# Reshaping an antibody interface with ThiS

We start with an antibody Fv whose heavy-chain loops lie across the strands of ThiS, a sulfur carrier protein from Verrucomicrobiota, while its light chain meets the target's tail.

The target: MSIQLNGKPHPLTAPITLSALLESLGLGGKPVVAELNGQPVLPRNFPSSQIQPGDSLEIITLAAGG

The starting design: VH: QVQLQESGPGLVKPSETLSLTCTVSGGSISKRLLLWGWIRQPPGKGLEWIGSILTVEISFYNPSLKSRVTISVDTSKNQFSLKMNSMTAADTAVYYCARHGYVSYSADDFNYSTYIHYWGQGTLVTVSS VL: QSALTQPPSVSGAPGQRVAISCTGSSALNKYDVLFHWYQQLPRTAPKLLIYGNNNRPSGVPDRFSGSQSGTSASLVITGLQPEDEADYFCQSELKGPFVMVFGTGTKVTVL

Here is the predicted structure of the unmutated complex.
């Protein structure tokens, strides 16, 4: 089971929050732009936004990544 | 097709605050997470990025101007705005509002470079007593 | 010192090839850098010409092309036309926090 993350399959077998997903990607605390299923997600809503198998997620950072 | 139109005063006195508004048509300012910006060009000179805004919570500013610039969004009017305090003669320029585009660096799926996809027509702001 | 330096002017006859350099300073990230180009016709707003080094948006003729080498870039115009007489600006980003920077600009004159 997976999500589409920037157009590529990413394993996900159970729902998690967007903030937890970002932490797992090494993007916690970074200025992240996110769209979930075509809808913008405000940063203050990252902890309450659920990511489920089958979702489409676009994530962009504009400053130095790592 | 997205169109951008600047509005505001063409003349500002020294030390006063510039206030400009960009009206967006042909698309919604809140529909996708798009980056909306302000760029200026002194007469006969080059382009200087002032700042850009994604949402009401995320703004980026040119460090040389950051102390006196604020960019904001009014989604109910489909507009975004520029305020620049403490204007001087050196701030005389054509001011453009803009919408950015994104393109990924080849080695990083999450890190994007931005460019200016759409430019407004520009409005001349003269700072004079 | 500007982070992106261009020659002040270049010229060519109709049908000729001209090249515009854009030289990046050490303020650019030498590992992750892309260049974008804008054309500004007299008394008009700039227009996107090339993005991501070598991509042409719809409506830009294929006689415009771009390339990158390290922290420098080049815009090439082949088959120069009178309507190409304009100012041309490159654009990139500084290393570190997001800061957008434009090149010093190049006036192209068609002889």
């Amino acid at each position: 089971m997976s999500i589409q993350l920037n157009g590529k399959p990413h394993p996900l077998t159970a729902p998690i929050t967007l903030s937890a997903l970002l932490e797992s990607l090494g993007l916690g605390g970074k200025p992240v732009v996110a769209e979930l299923n075509g809808q913008p997600v405000l940063p203050r809503n990252f902890p309450s936004s659920q990511i489920q198998p089958g979702d489409s997620l676009e994530i962009i950072t504009l400053a130095a990544g790592g | 097709q997205v169109q951008l139109q600047e509005s505001g005063p063409g003349l500002v006195k020294p030390s006063e605050t510039l206030s400009l508004t960009c009206t967006v048509s042909g698309g919604s300012i809140s529909k996708r997470l798009l980056l909306w910006g302000w760029i200026r060009q002194p007469p006969g000179k080059g382009l200087e990025w002032i700042g850009s805004i994604l949402t009401v919570e995320i703004s980026f500013y040119n460090p040389s101007l950051k102390s006196r610039v604020t960019i904001s969004v009014d989604t109910s009017k489909n507009q975004f705005s520029l305020k620049m305090n403490s204007m001087t003669a050196a701030d005389t320029a054509v001011y453009y509002c803009a919408r950015h585009g994104y393109v990924s660096y080849s080695a990083d799926d999450f890190n994007y470079s931005t460019y200016i996809h759409y430019w407004g027509q520009g409005t001349l702001v003269t700072v004079s007593s | 010192q500007s982070a992106l330096t261009q020659p002040p002017s270049v010229s060519g006859a109709p049908g000729q090839r001209v090249a515009i350099s854009c030289t990046g300073s050490s303020a650019l990230n030498k590992y992750d850098v892309l260049f974008h180009w804008y054309q500004q016709l007299p008394r008009t707003a700039p227009k996107l010409l090339i993005y991501g080094n070598n991509n042409r948006p719809s409506g830009v003729p294929d006689r415009f092309s771009g390339s990158q080498s390290g922290t420098s870039a080049s815009l090439v115009i082949t088959g120069l036309q009178p309507e190409d007489e304009a100012d041309y600006f490159c654009q990139s980003e500084l290393k570190g926090p997001f800061v957008m920077v434009f090149g010093t600009g190049t006036k192209v004159t068609v002889l």

Every structure and effect here comes from computational prediction, not measurement. HC and LC mark the binder's heavy and light chains, each numbered sequentially.

HC F110 nestles among target L5, L25, L27 and I59. Both it and HC Y112 form backbone hydrogen bonds with target T61, as LC G96 does with target A64. Each mutant builds on the best design so far, the incumbent.

## HC L54D + Y112D + T114E

HC L54 touches target V33, HC Y112 covers target I60, and HC T114 has no steady partner. These substitutions make predicted binding far weaker. No reliable pose emerges; perhaps three new acids suit these hydrophobic strands poorly.

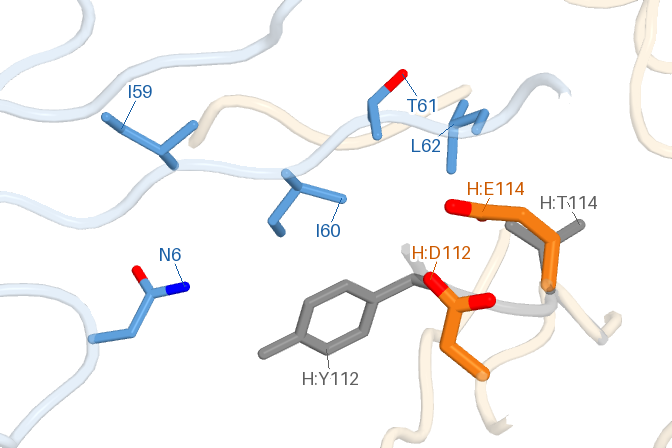
HC Y112D + T114E overlaid on the earlier pose near target I60 and T61, with old side chains gray, new ones orange and target residues blue. These views use one predicted model apiece and draw its polar contacts as dashes; the description keeps to bonds found in a majority of the models.

## HC R32H + L35H + Y112W

HC R32 forms a salt bridge with target E35, HC L35 grazes target L62, and HC Y112 covers target I60. The predicted outcome for engagement is a loss. The pose is uncertain, leaving the cause open.

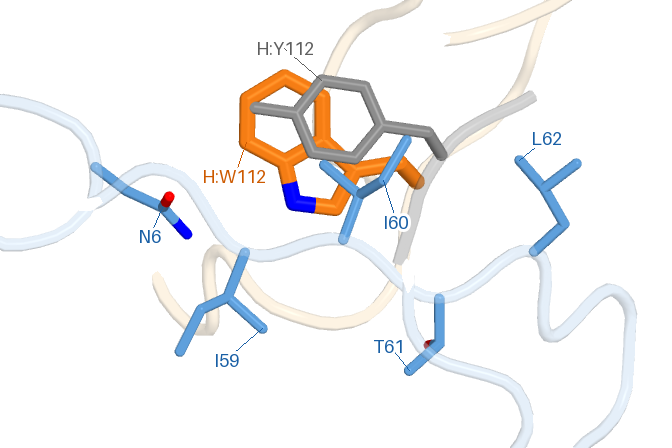
HC Y112W near target I60 and T61.

## HC L35K + LC F98I

Both original residues meet target L62, HC L35 only faintly. For this pair, predicted binding is far lower. There is no dependable pose, though a charge beside that leucine may be costly.

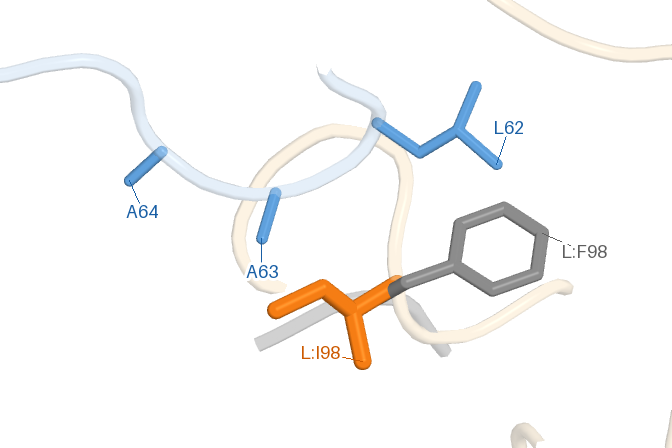
LC F98I overlaid on the earlier pose near target L62, A63 and A64.

## HC D109N + F110V

HC D109 has no steady partner, while HC F110 fills the patch around target L5. The pair makes predicted binding weaker. Placement is uncertain, but valine is plausibly too short for the patch.

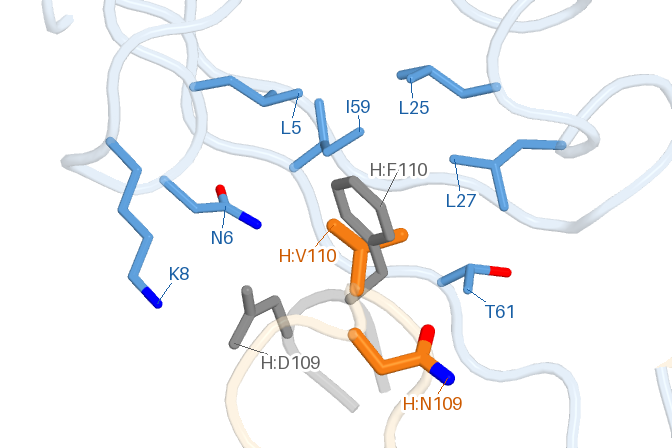
HC D109N + F110V near target L5, L25 and L27.

## HC R32G + G101S

HC R32 pairs with target E35; HC G101 makes no lasting contact. The predicted outcome is an improvement, giving us a new incumbent. HC G32 only brushes target E35, and HC S101 finds no partner. The salt bridge seems dispensable, but the contacts don't explain the gain.

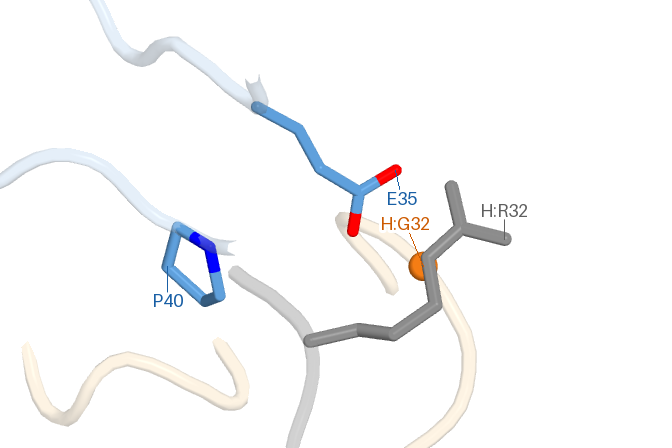
HC R32G near target E35 and P40.

## HC K31R + L54F + Y112K

HC K31 lacks a steady contact, HC L54 touches target V33, and HC Y112 holds target I60 and T61. For this trio, predicted binding is higher, and we keep it. HC F54 now also reaches target L62, HC K112 preserves tyrosine's contacts, and HC R31 grazes target E35. Broader hydrophobic coverage may help, though no substitution is isolated.

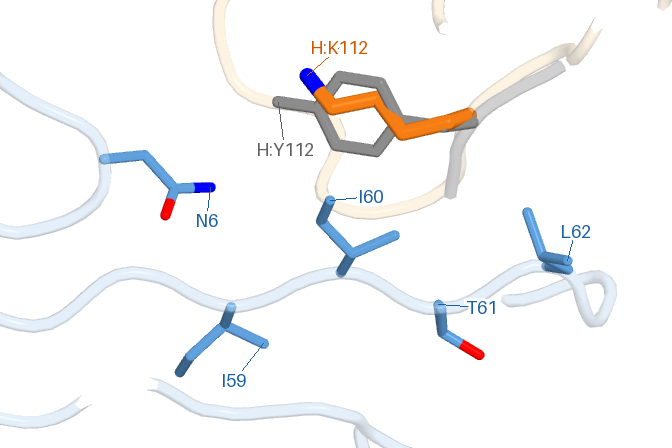
HC Y112K near target I60 and T61.

## HC D109P + LC E93V + LC F98D

Of these, only LC F98 has a steady partner, target L62. The substitutions make predicted binding weaker. Yet HC P109 brushes target N6, LC V93 meets target A64, and LC D98 hydrogen-bonds to target A63's backbone. Holding that aspartate against target L62 may cost more than these contacts repay.

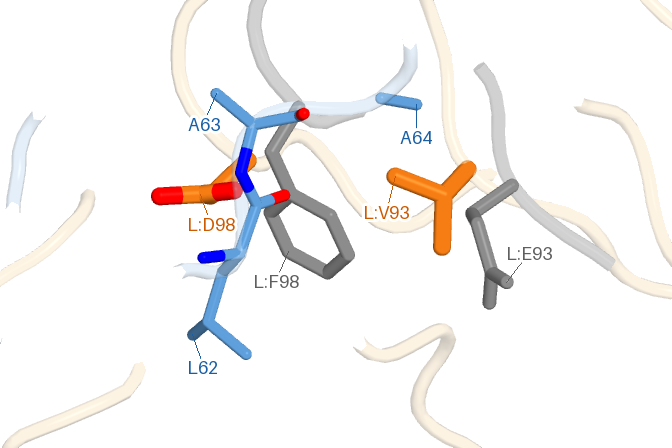
LC E93V + F98D near target L62, A63 and A64.

## HC S106A + LC F98A

HC S106 makes no lasting contact; LC F98 leans on target L62. The predicted outcome is essentially no change, so the incumbent stays. LC A98 loses that contact while HC F54 picks up target I60, suggesting the light-chain ring is replaceable.

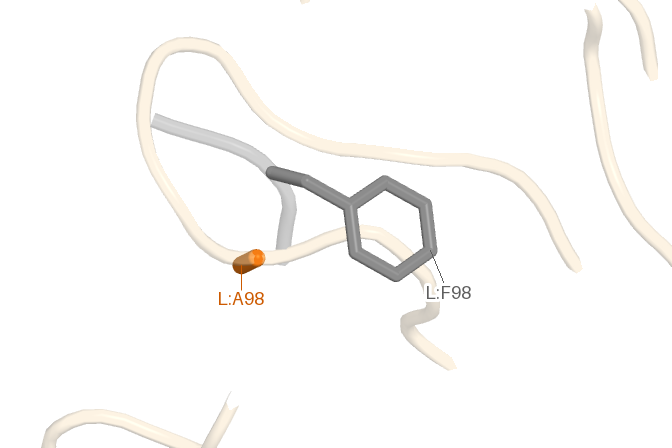
LC F98A with the old binder overlaid on the new pose and no target residue close enough to draw.

## HC G32A + L33F + F60M

HC G32's backbone bonds to target E35, HC L33 spans two target strands, and HC F60 touches target P31 and L62. For this mutant, predicted binding is lower. HC A32 gains target P40 and HC F33 gains target I59, but HC M60 loses target P31. That loss, or crowding by the new ring, could be responsible.

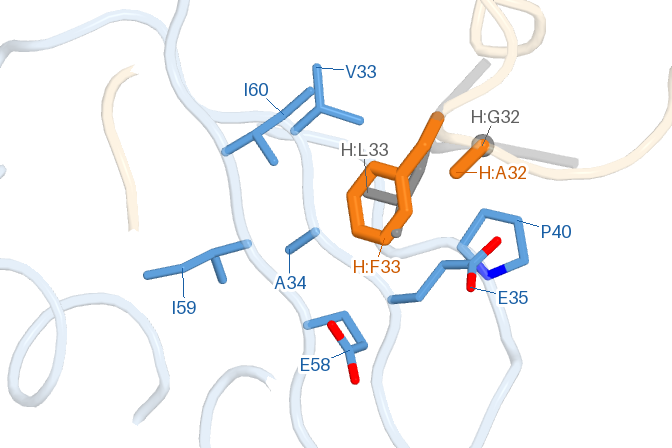
HC G32A + L33F near target V33, E35, P40 and I60.

## HC G32H + LC F98E

HC G32 bonds to target E35, and LC F98 rests on target L62. The pair makes predicted binding weaker. HC H32 still hydrogen-bonds to target E35 and reaches P40, while LC E98 has no steady contact. Histidine's bulk or an acid near a hydrophobic surface might explain it.

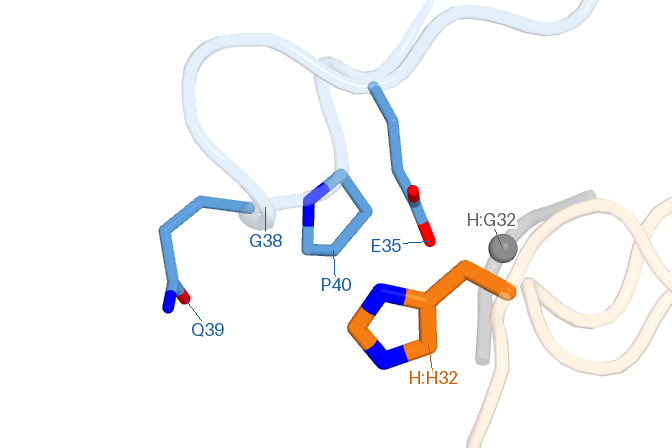
HC G32H near target E35 and P40.

## HC F110W + N111P

HC F110 occupies the hydrophobic patch, while HC N111 touches target T61 and bonds to A63's backbone. The predicted outcome is a large loss. Tryptophan still reaches the patch, but the bond to target A63 and both backbone bonds to T61 vanish. Proline restricts backbone shape and tryptophan needs room, so either could distort the pairing.

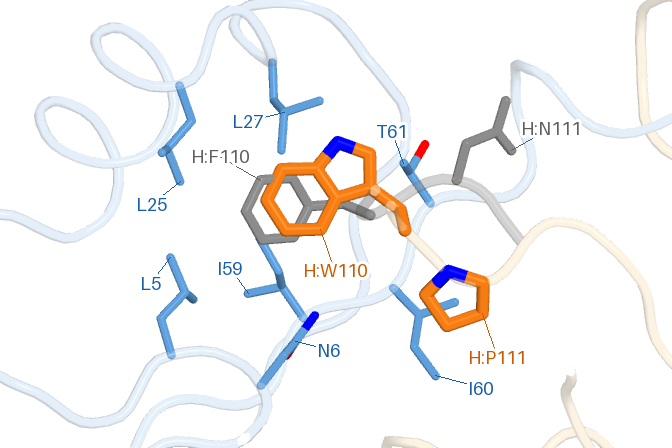
HC F110W + N111P near target L5, I59 and T61.

## HC F54W + T55V + D109P

HC F54 touches target V33 and L62; the other two lack steady partners. For this trio, predicted binding is higher, and it becomes the incumbent. HC W54 adds target P31 and V32, HC P109's backbone bonds to target N6, and HC L35 settles against target L62. The wider ring and a stiffer loop may both contribute.

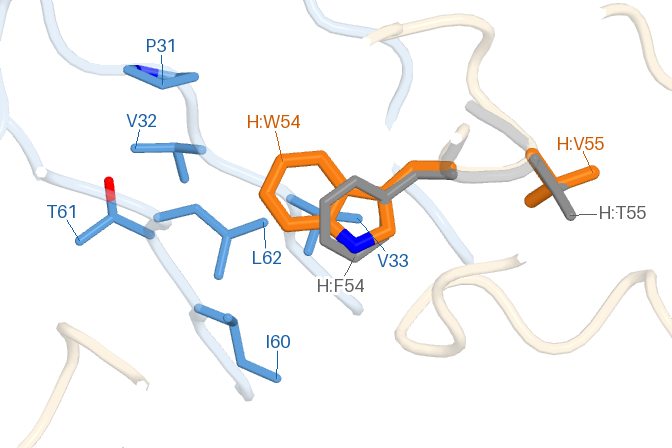
HC F54W + T55V near target P31, V32, V33 and L62.

## HC G32F + K112W

HC G32 bonds to target E35; HC K112 holds target I60 and T61. These substitutions make predicted binding far weaker. HC W112 retains lysine's contacts, but HC F32 trades the bond for target V33 and P40. Contacts with target N6, P43 and E58 drop away elsewhere, suggesting the added bulk shifts the loops.

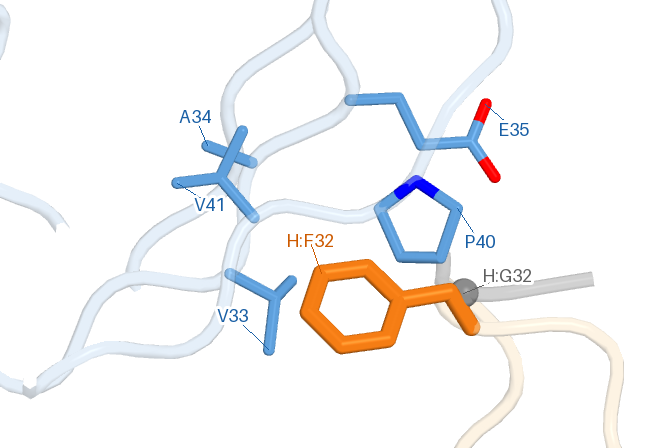
HC G32F near target V33, E35 and P40.

## LC N29F + D32G

LC N29 hydrogen-bonds to target G65's backbone; LC D32 has no steady partner. The predicted outcome is about even, and the incumbent stands. Neither new residue engages the target, so this bond to the tail probably contributes little.

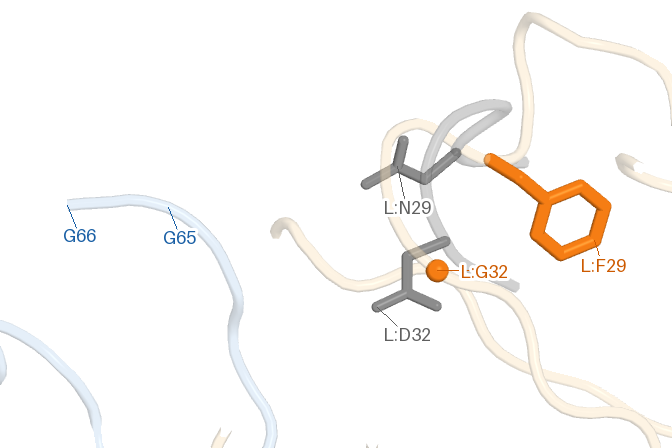
LC N29F + D32G near target G65 and G66.

## HC G32A + LC L94F

HC G32 bonds to target E35, while LC L94 skims target A64 and G65. For this pair, predicted binding is steady, and we leave it behind. HC A32 keeps the bond and adds target P40; LC F94 makes no lasting contact. Alanine appears tolerable here.

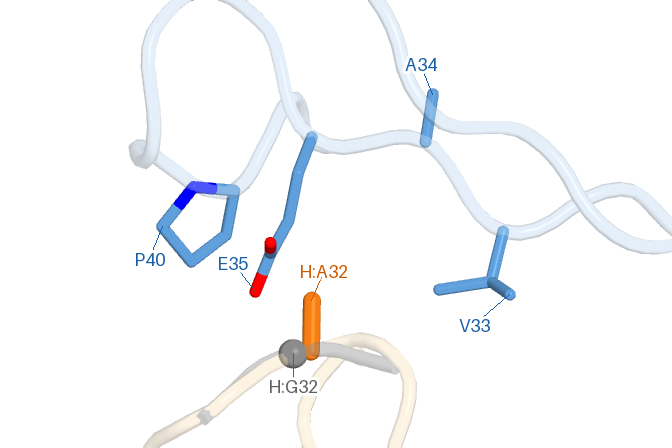
HC G32A near target E35 and P40.

## HC G32V + LC F98Y

Again, HC G32 bonds to target E35 and LC F98 touches target L62. The pair makes predicted binding stronger, and we keep it. HC V32 gives up the bond and rests on target P40, while LC Y98 stays on target L62. HC L33 gains target A34 and HC W54 gains target T61, perhaps outweighing contacts lost at target L42 and P43.

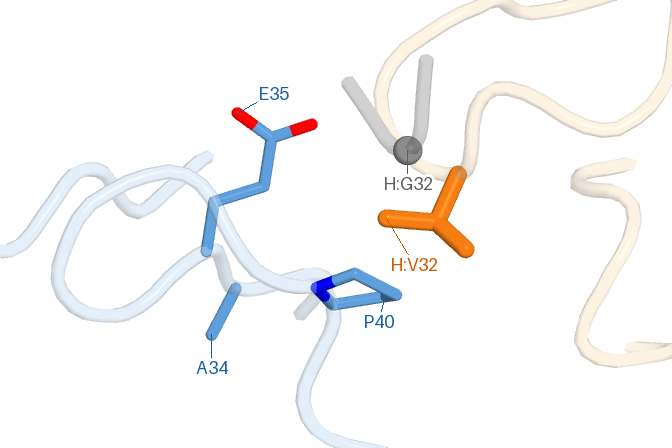
HC G32V near target A34, E35 and P40.

## The resulting design

This incumbent is our overall best, with a confident pose and far better predicted binding than the start. It carries HC K31R + R32V + L54W + T55V + G101S + D109P + Y112K and LC F98Y.

Its sequence: VH: QVQLQESGPGLVKPSETLSLTCTVSGGSISRVLLLWGWIRQPPGKGLEWIGSIWVVEISFYNPSLKSRVTISVDTSKNQFSLKMNSMTAADTAVYYCARHSYVSYSADPFNKSTYIHYWGQGTLVTVSS VL: QSALTQPPSVSGAPGQRVAISCTGSSALNKYDVLFHWYQQLPRTAPKLLIYGNNNRPSGVPDRFSGSQSGTSASLVITGLQPEDEADYFCQSELKGPYVMVFGTGTKVTVL

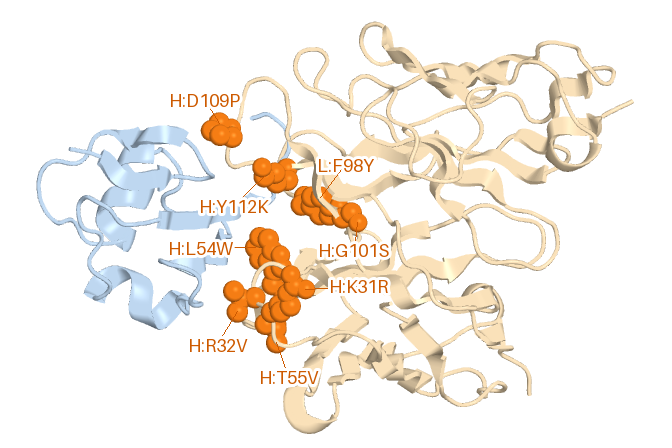
The final complex, with the target pale blue, the binder pale orange and side chains differing from the start as orange spheres.

## What ThiS wants from a binder

The predictions favor hydrophobic coverage around intact backbone pairing. That means phenylalanine at HC 110 in the leucine-rich patch, asparagine at HC 111, and bonds from HC 110 and 112 to target T61. They favor leucine at HC 33 and aromatics at HC 54 and 60, together covering target P31, V33, I60 and L62. A compact residue suits HC 32, lysine fits HC 112, and tyrosine fits LC 98.

Because substitutions come in groups, the warnings are inferences. The predictions disfavor acids at HC 54, HC 112 and LC 98, polar replacements at HC 35, rings at HC 32, and tryptophan at HC 112. They also argue against any change that sacrifices the backbone pairing with target T61.